Designing a minibinder for an Rrf2 family transcriptional regulator

The target is an Rrf2 family transcriptional regulator.

Target sequence: MQITRETDYAIRTVLYLSGKVGLTAKAEEISREMEIPKSFLMKILKKLENAGILSLKRGVSGGVELQKKPNNITLYDVIVAMEKTVALNRCVVNKKICGLSSRCPVHPVWFRVRDRLIQILKEINFSVLLTQGAA

Starting binder sequence: GEELEELEEFLNFFEFLIRLAKNPRPIPILMKALQEFFEIFDEELFKWAQKDKNGRARRLRRRFRALARRYRRKFRKLSKQ

In silico complex, binder last:
Amino acid sequence: MQITRETDYAIRTVLYLSGKVGLTAKAEEISREMEIPKSFLMKILKKLENAGILSLKRGVSGGVELQKKPNNITLYDVIVAMEKTVALNRCVVNKKICGLSSRCPVHPVWFRVRDRLIQILKEINFSVLLTQGAA
Amino acid sequence: GEELEELEEFLNFFEFLIRLAKNPRPIPILMKALQEFFEIFDEELFKWAQKDKNGRARRLRRRFRALARRYRRKFRKLSKQ
């Protein structure tokens, strides 16, 4: 399966906050700077908070702040916080959806690809995504 | 068919990751990952072709290779920023 719109927005949110480590950002600021609709953002922030990736502080001086350093937050962490699992296609998620899954010659391919994708998503952290760095 | 459509959806996810990565550091990781995925897919289709002598596996593998070539070119262009 492709990444949901909410997961896309969650990745943008964590990317923005990764450039502001140690600072608090208002939800309005995140919505504006990352072009995330406000209607989606609060739901996304709650899911990320429940996963321990960020915290929400109430009040006039409140806002959104990362709870982990960017090098300790992977793309896998954000995707799982939003999707619960990494699913590449419908046959991997539910064999009954694909009527040919028991006979499908490419079904084993998707299981192997999923395992490799998970490994790669765990290798890409938000420090790497943000850093202007050595090649 | 449906096998190649889902592969194309997967490749669109990699396009998203490449566009999201605005600095050069994550691009090599993503391109290496893409190459590994193409190799896994090709390997499994080759194994199927050894067992399926009626030509279905060969035709699917050929279509897969054409798709992989198009997306490899697309991703190479995107990675040159």

Every structure described here, and every gain, loss or tie, is a computational estimate rather than a measurement.

Step 1 makes the binder replacements Phe16Arg/Lys32Arg/Ala33Ile/Glu44Asp. This mutant is predicted to bind more avidly than its parent, the starting design. On the first helix, Phe16 lies against the target's Asp8 and Ile11, whereas Arg16 forms a salt bridge with Asp8, plausibly a better use of an acidic neighbor. On the second helix, Ile33 keeps the contact with target Ile120, Asp44 keeps those with target Val109 and Arg112, and Arg32 has no steady partner. The whole pose also shifts, so no single replacement can take the credit. The mutant becomes the parent.

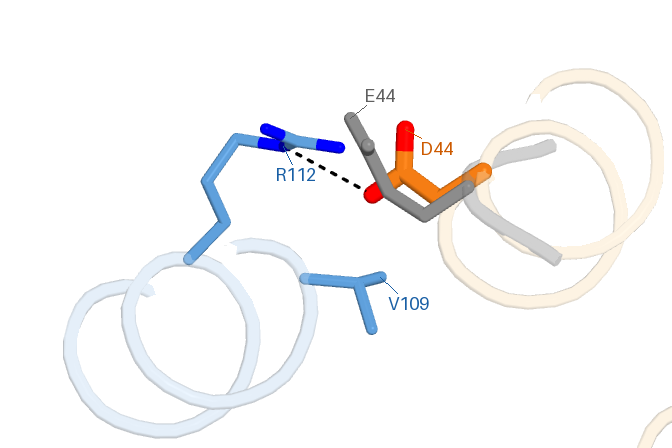
Glu44Asp near target Val109 and Arg112, with the old binder laid onto the new pose and the old side chain gray, the new one orange and target residues blue. Here and below, any dashes link polar atoms that lie close in one sampled model; some don't hold up in repeat predictions, and the text doesn't count them.

Step 2 is Leu20Ile/Arg25Glu/Leu30Gln. Binding is predicted to deteriorate sharply, and no reliable pose emerges. In the parent, Leu20 rests against target Arg12, the loop residue Arg25 against target Gln132, and Leu30 against target Ile124. Putting polar glutamine beside an isoleucine may be costly, though the charge reversal at 25 could also matter. The parent stays.

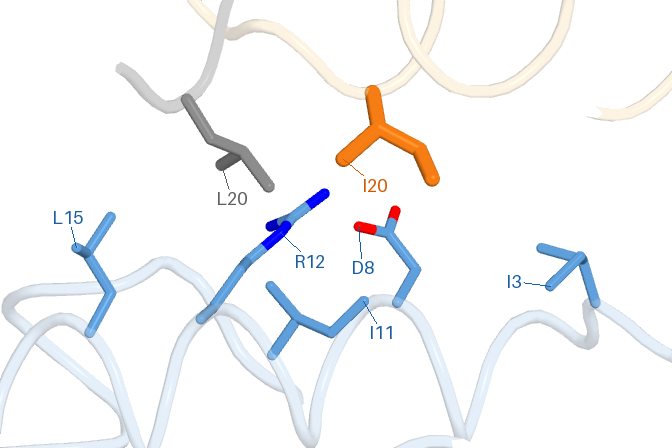
Leu20Ile laid onto the parent's pose, near target Ile11, Arg12 and Leu15.

Step 3 is Glu3Ala/Ala21Val/Trp48Ala. Predicted affinity is severely compromised, and the complex cannot be placed with confidence. The parent's Glu3 touches target Trp110, Ala21 grazes target Leu129, and Trp48 both lies against target His107 and hydrogen-bonds to it. Alanine can replace neither role of that indole ring, which makes position 48 a reasonable suspect. The changes are dropped.

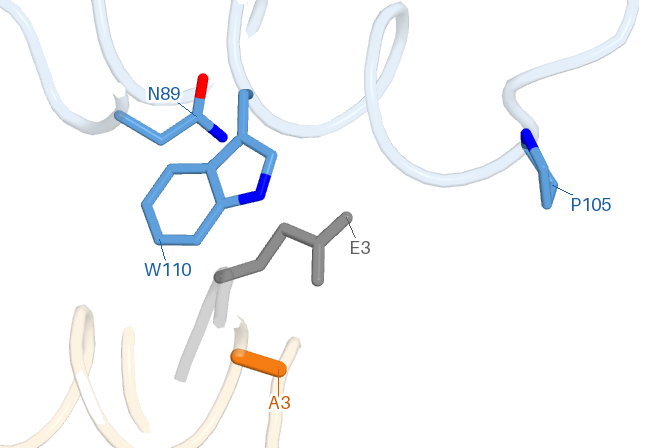
Glu3Ala with target Asn89, Pro105 and Trp110.

Step 4 is Glu6His/Glu9Asp/Arg25Leu/Glu36Asp. After these replacements, the binder is expected to bind far more loosely, with no dependable pose. The parent's Glu6 contacts target Leu88 and Asn89 and hydrogen-bonds to the Asn89 backbone, an arrangement a histidine ring may not reproduce. Glu9 only brushes target Met1, Arg25 meets target Gln132, and Glu36 has no steady partner. We keep the parent.

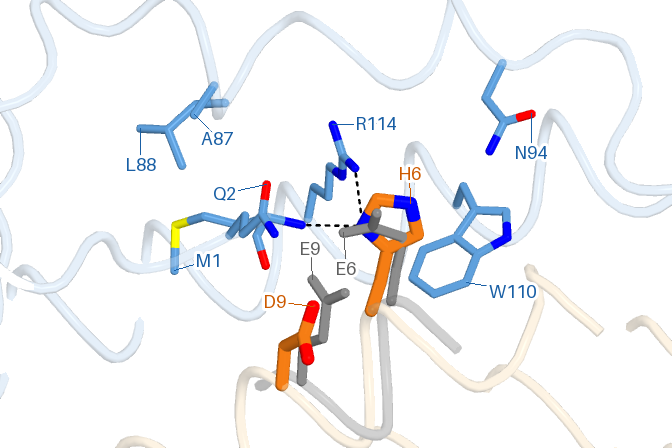
Glu6His/Glu9Asp with target Met1, Gln2, Leu88 and Arg114.

Step 5 is Leu20Val/Lys22Met/Phe41Ala/Asp44Val. The mutant is expected to bind much less avidly than the parent and has no convincing pose. Phe41 normally covers the target's Val109, Trp110 and Val113, and alanine would leave that nonpolar patch largely bare. Val44 cannot form the salt bridge with target Arg112, and Val20 has less reach toward target Arg12. Lys22 has no lasting contact to lose. The parent is retained.

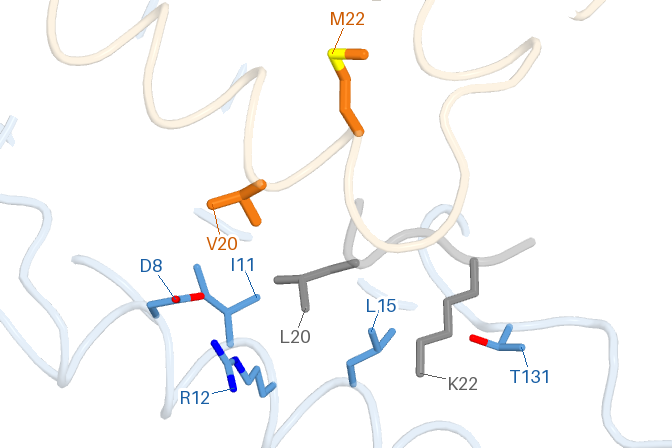
Leu20Val/Lys22Met laid onto the parent's pose, with target Arg12, Leu15 and Thr131.

Step 6 is Phe13Glu/Arg16Met/Phe37Ile/Leu60Glu. Modelled binding deteriorates greatly, leaving no trustworthy pose. The parent's Phe13 sits against target Ile3 and Ile11, where a carboxylate would probably give up water without finding a partner. Phe37, which spans target Val113, Arg116 and Leu117, becomes smaller, and Met16 cannot pair with target Asp8. Leu60, on the third helix, has no steady target contact. Nothing is carried forward.

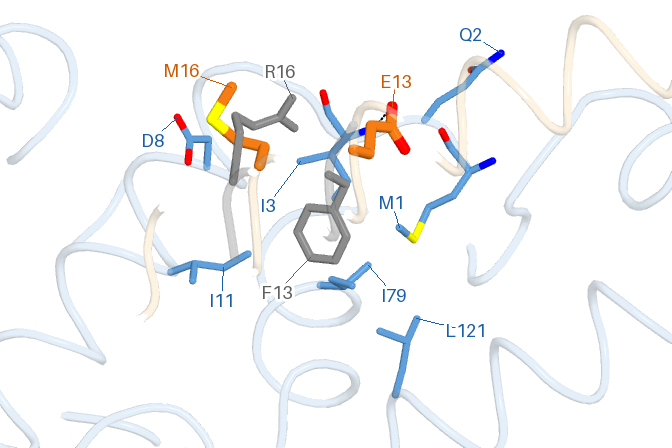
Phe13Glu/Arg16Met with target Ile3, Asp8 and Ile11.

Step 7 is Glu3Tyr/Glu36Asp. Predicted affinity is essentially unaltered. Tyr3 keeps the contact with target Trp110 and also reaches target Val92 and Val106, while position 36 remains without a steady partner. Notice that extra contacts need not bring a predicted gain. The tie also suggests that Glu36Asp was not the main problem in step 4. The parent stays.

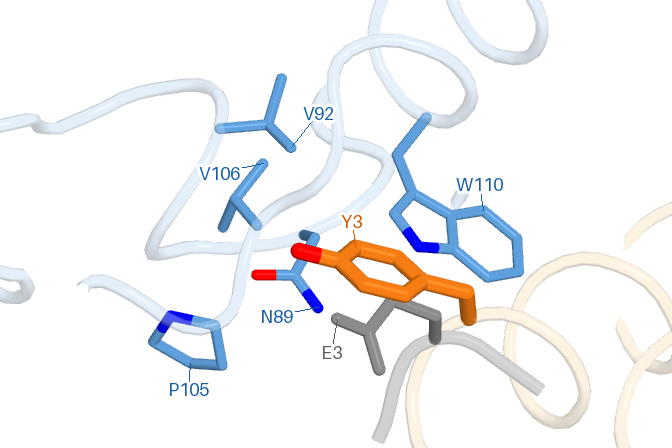
Glu3Tyr with target Val92, Val106 and Trp110.

Step 8 is Arg16Tyr/Trp48Leu. The resulting binder is predicted to bind far more weakly, and its position on the target is uncertain. Tyr16 gives up the salt bridge with target Asp8, and Leu48 cannot hydrogen-bond to target His107. Since the starting design manages with an aromatic residue at 16, suspicion leans toward the loss of Trp48, although the two effects are not separated. Both replacements are discarded.

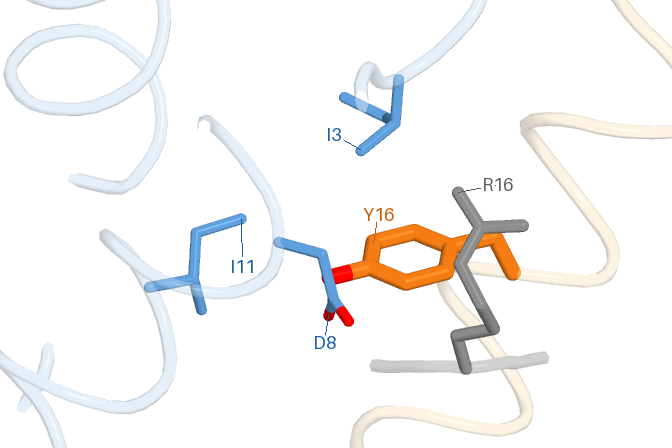
Arg16Tyr with target Ile3, Asp8 and Ile11.

Step 9 is Glu3Ala/Phe14Met/Glu36Asn/Trp48Ala. This mutant is expected to bind much less avidly than the parent, and no credible pose is found. It repeats two replacements from step 3, trimming the side chains that meet target Trp110 and His107. It also swaps the Phe14 ring, which lies against target Ile120 and Ile124, for a flexible chain that may fill the space less well. Glu36 has no steady contact at stake. We keep the parent.

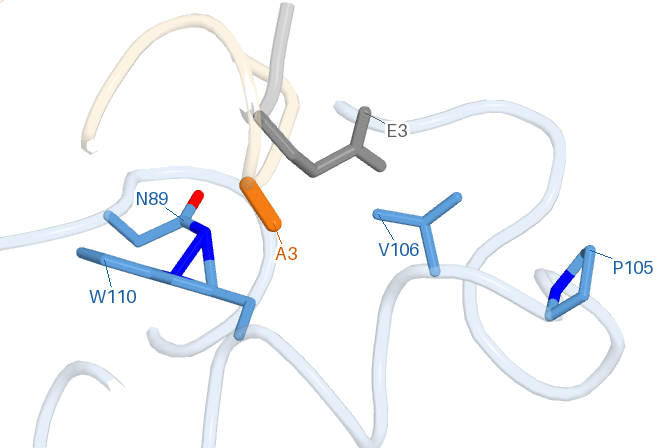
Glu3Ala with target Pro105, Val106 and Trp110.

Step 10 is Glu3Gln/Arg16Glu/Arg25Glu. Binding is computed to fall steeply, without a reliable pose. Gln3 is a mild change beside target Trp110, but the others reverse charges. Glu25 replaces the arginine next to target Gln132, and Glu16 would face the target's Asp8, probably turning attraction into repulsion. The parent is unchanged.

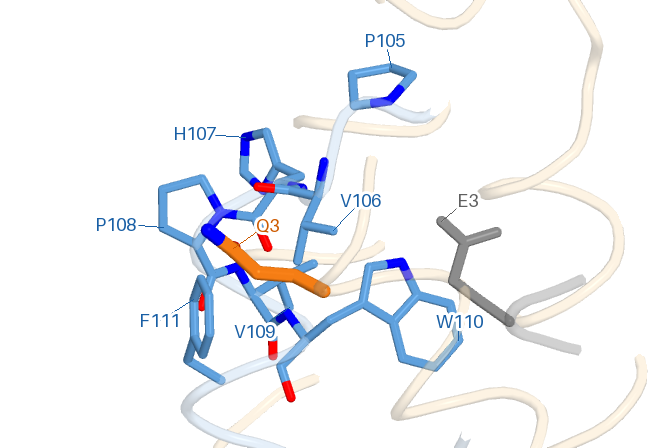
Glu3Gln laid onto the parent's pose, near target Pro105, Val106 and Trp110.

Step 11 is Phe10Trp/Phe13Leu/Ala21Pro. Predicted affinity is badly compromised, and the pose is unresolved. The parent's Phe10 fits among target Met1, Leu117 and Leu121, where tryptophan may be too bulky. Leu13 offers less surface to target Ile3 and Ile11, and proline restricts the loop backbone near target Leu129. Nonpolar character alone appears not to be enough here. The parent stays.

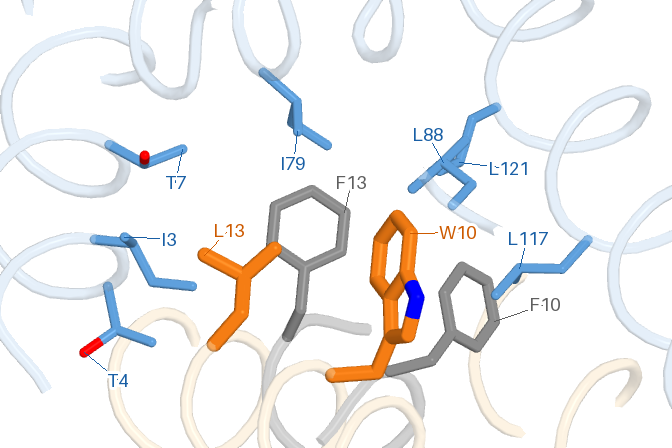
Phe10Trp/Phe13Leu with target Ile3, Leu117 and Leu121.

Step 12 is Phe10Leu/Arg16Trp/Leu17Phe/Glu36Phe. With these changes the binder is expected to bind far more loosely, and no pose is well supported. Leu10 may underfill the site by target Leu117 and Leu121, while Phe17 may crowd target Leu75 and Leu129, which Leu17 contacts. Trp16 forfeits the salt bridge with target Asp8, and Phe36 adds a ring where the parent has no steady contact. The set is rejected.

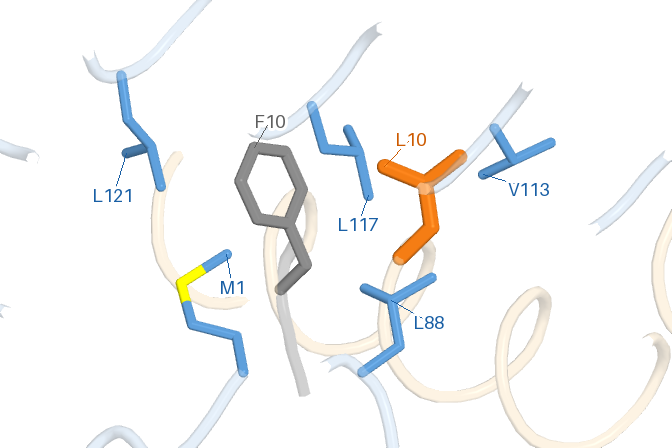
Phe10Leu laid onto the parent's pose, with target Met1, Leu117 and Leu121.

Step 13 is Glu6Gln/Arg25Lys/Ile40Tyr. The mutant is predicted to bind much less avidly, again without a dependable pose. Gln6 removes a charge beside target Leu88 and Asn89, Lys25 keeps the charge near target Gln132, and Tyr40 adds bulk where Ile40 only skims target Arg116. These contacts do not readily explain so large a loss. We keep the parent.

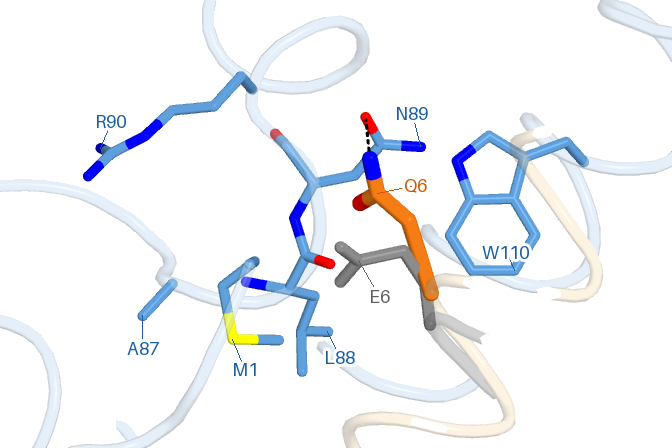
Glu6Gln with target Leu88, Asn89 and Arg90.

Step 14 is Leu7Ile/Arg56Glu. Binding is predicted to improve. Leu7 has no steady target contact, but Ile7, on the first helix, meets target Val113, so its different branching may suit this nonpolar surface. Position 56, on the third helix, has no steady target partner before or after, while the binder's Leu60 gains a contact with target Trp110. An indirect effect of Glu56 remains possible. Both replacements enter the new parent.

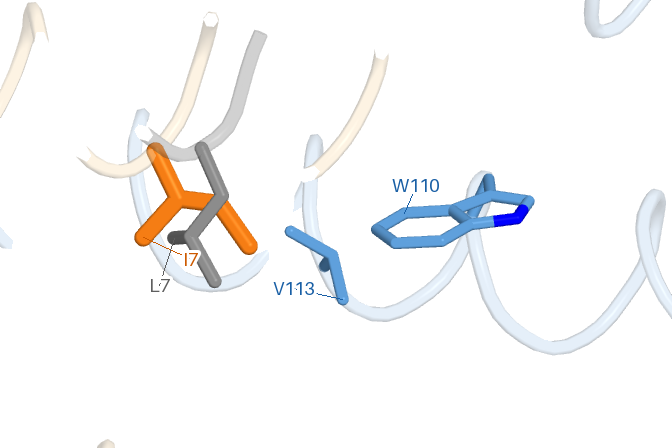
Leu7Ile with target Trp110 and Val113.

Step 15 is Leu4Phe/Pro26Ala/Ile40Glu. Predicted affinity is improved. Phe4 lies against target Trp110, which Leu4 hardly reaches, and Glu40 turns a glancing contact with target Arg116 into a salt bridge. At the start of the second helix, Ala26 meets target Leu129 where Pro26 meets Val128. Elsewhere, the binder's Glu6 trades a backbone hydrogen bond with target Met1 for a salt bridge with target Arg114, Leu30 gains target Leu129, and Leu60 loses target Trp110. Both the added ring and the charge pairing plausibly help. This mutant becomes the parent.

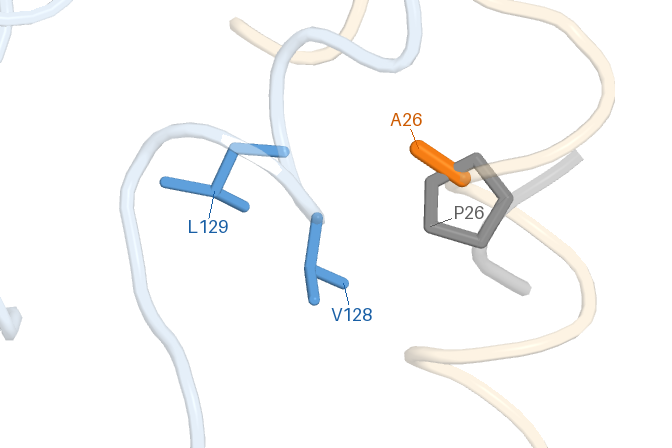
Pro26Ala with target Val128 and Leu129.

Step 16 is Glu3Ala/Arg25Lys. After this pair, the binder is predicted to bind more loosely. Ala3 still touches target Trp110, but Lys25 loses the contact that Arg25 makes with target Thr131, and the binder's Glu6 no longer lies against target Arg114. The pose survives with Ala3, at least in this parent, which adds to the suspicion of Trp48Ala in steps 3 and 9. The parent stays.

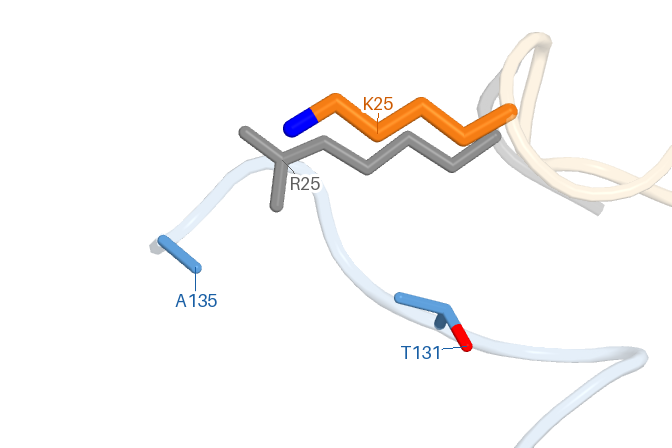
Arg25Lys with target Thr131 and Ala135.

Step 17 is Phe4Met/Phe10Tyr/Asp44Asn/Leu60Ile. This mutant is expected to bind less avidly than the parent. Met4 and Ile60 both contact target Trp110, but Tyr10 brings a hydroxyl into a nonpolar site and loses target Ile120. Neutral Asn44 stays beside target Val109 without the salt bridge to Arg112. The binder's Ile7 and Phe14 gain contacts while Leu17, Leu20 and Ile29 lose some, so the cost may be spread across the interface. The changes are dropped.

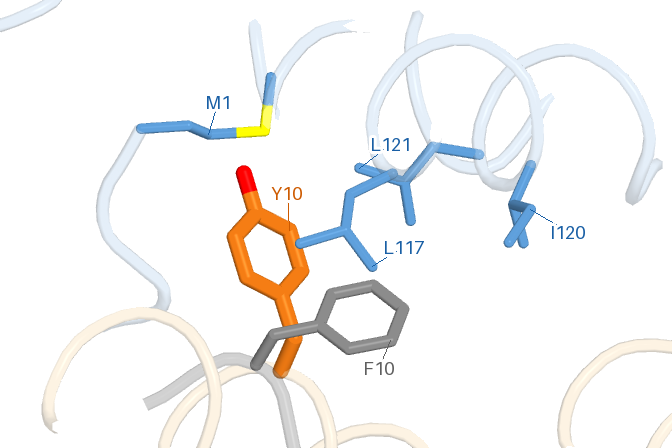
Phe10Tyr with target Met1, Leu117, Ile120 and Leu121.

Step 18 is Ala21Val/Arg25Lys/Lys51Val. Modelled binding improves. In the loop, Val21 reaches target Leu129, with which Ala21 has no steady contact in this parent. Lys25 only grazes target Thr131, Val51 has no steady partner, and the binder's Trp48 gains a hydrogen bond to target His107. The added nonpolar contact is a plausible cause. Ala21Val and Arg25Lys both appeared in losing sets, a reminder that a group's outcome is no verdict on each member. All three replacements are kept.

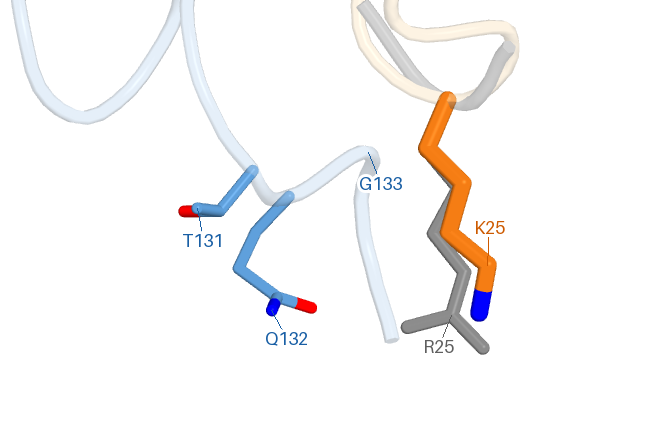
Arg25Lys with target Thr131, Gln132 and Gly133.

The best design overall combines steps 1, 14, 15 and 18. It has a confidently modelled interface and is predicted to bind far better than the starting design.

Final binder sequence: GEEFEEIEEFLNFFERLIRLVKNPKAIPILMRILQEFFEEFDEDLFKWAQVDKNGEARRLRRRFRALARRYRRKFRKLSKQ

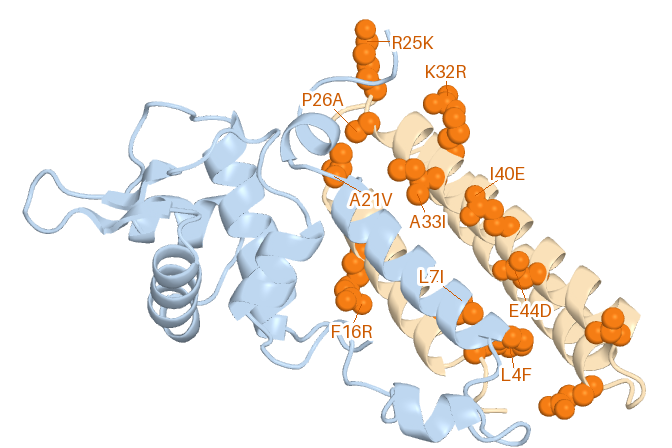
The whole final complex, with the target pale blue, the binder pale orange and side chains that differ from the start as orange spheres.

For this target, the predictions favor a broad nonpolar core supplied by the binder's first two helices. Phenylalanines at 10, 13, 14, 37 and 41 together cover the target's Ile3, Ile11 and the helical face from Val109 to Ile124. Aliphatic side chains at 7, 17, 20, 21, 29, 30 and 33 extend that surface to target residues such as Leu15, Leu75, Val128 and Leu129. The favored design also sets Phe4 against target Trp110 and keeps Trp48 to cover and hydrogen-bond to target His107.

Around this core, the predictions favor complementary charges: arginine at binder position 16 for target Asp8, and acidic residues at 5, 6, 36, 40 and 44 for target Arg90, Arg114, Arg116 and Arg112. They disfavor sets that put polar groups in the core, resize its phenylalanines, remove Trp48, or neutralize or reverse the charges at 6, 16 and 44. Because every step changes several residues, these preferences are inferences from combinations rather than established effects of single replacements.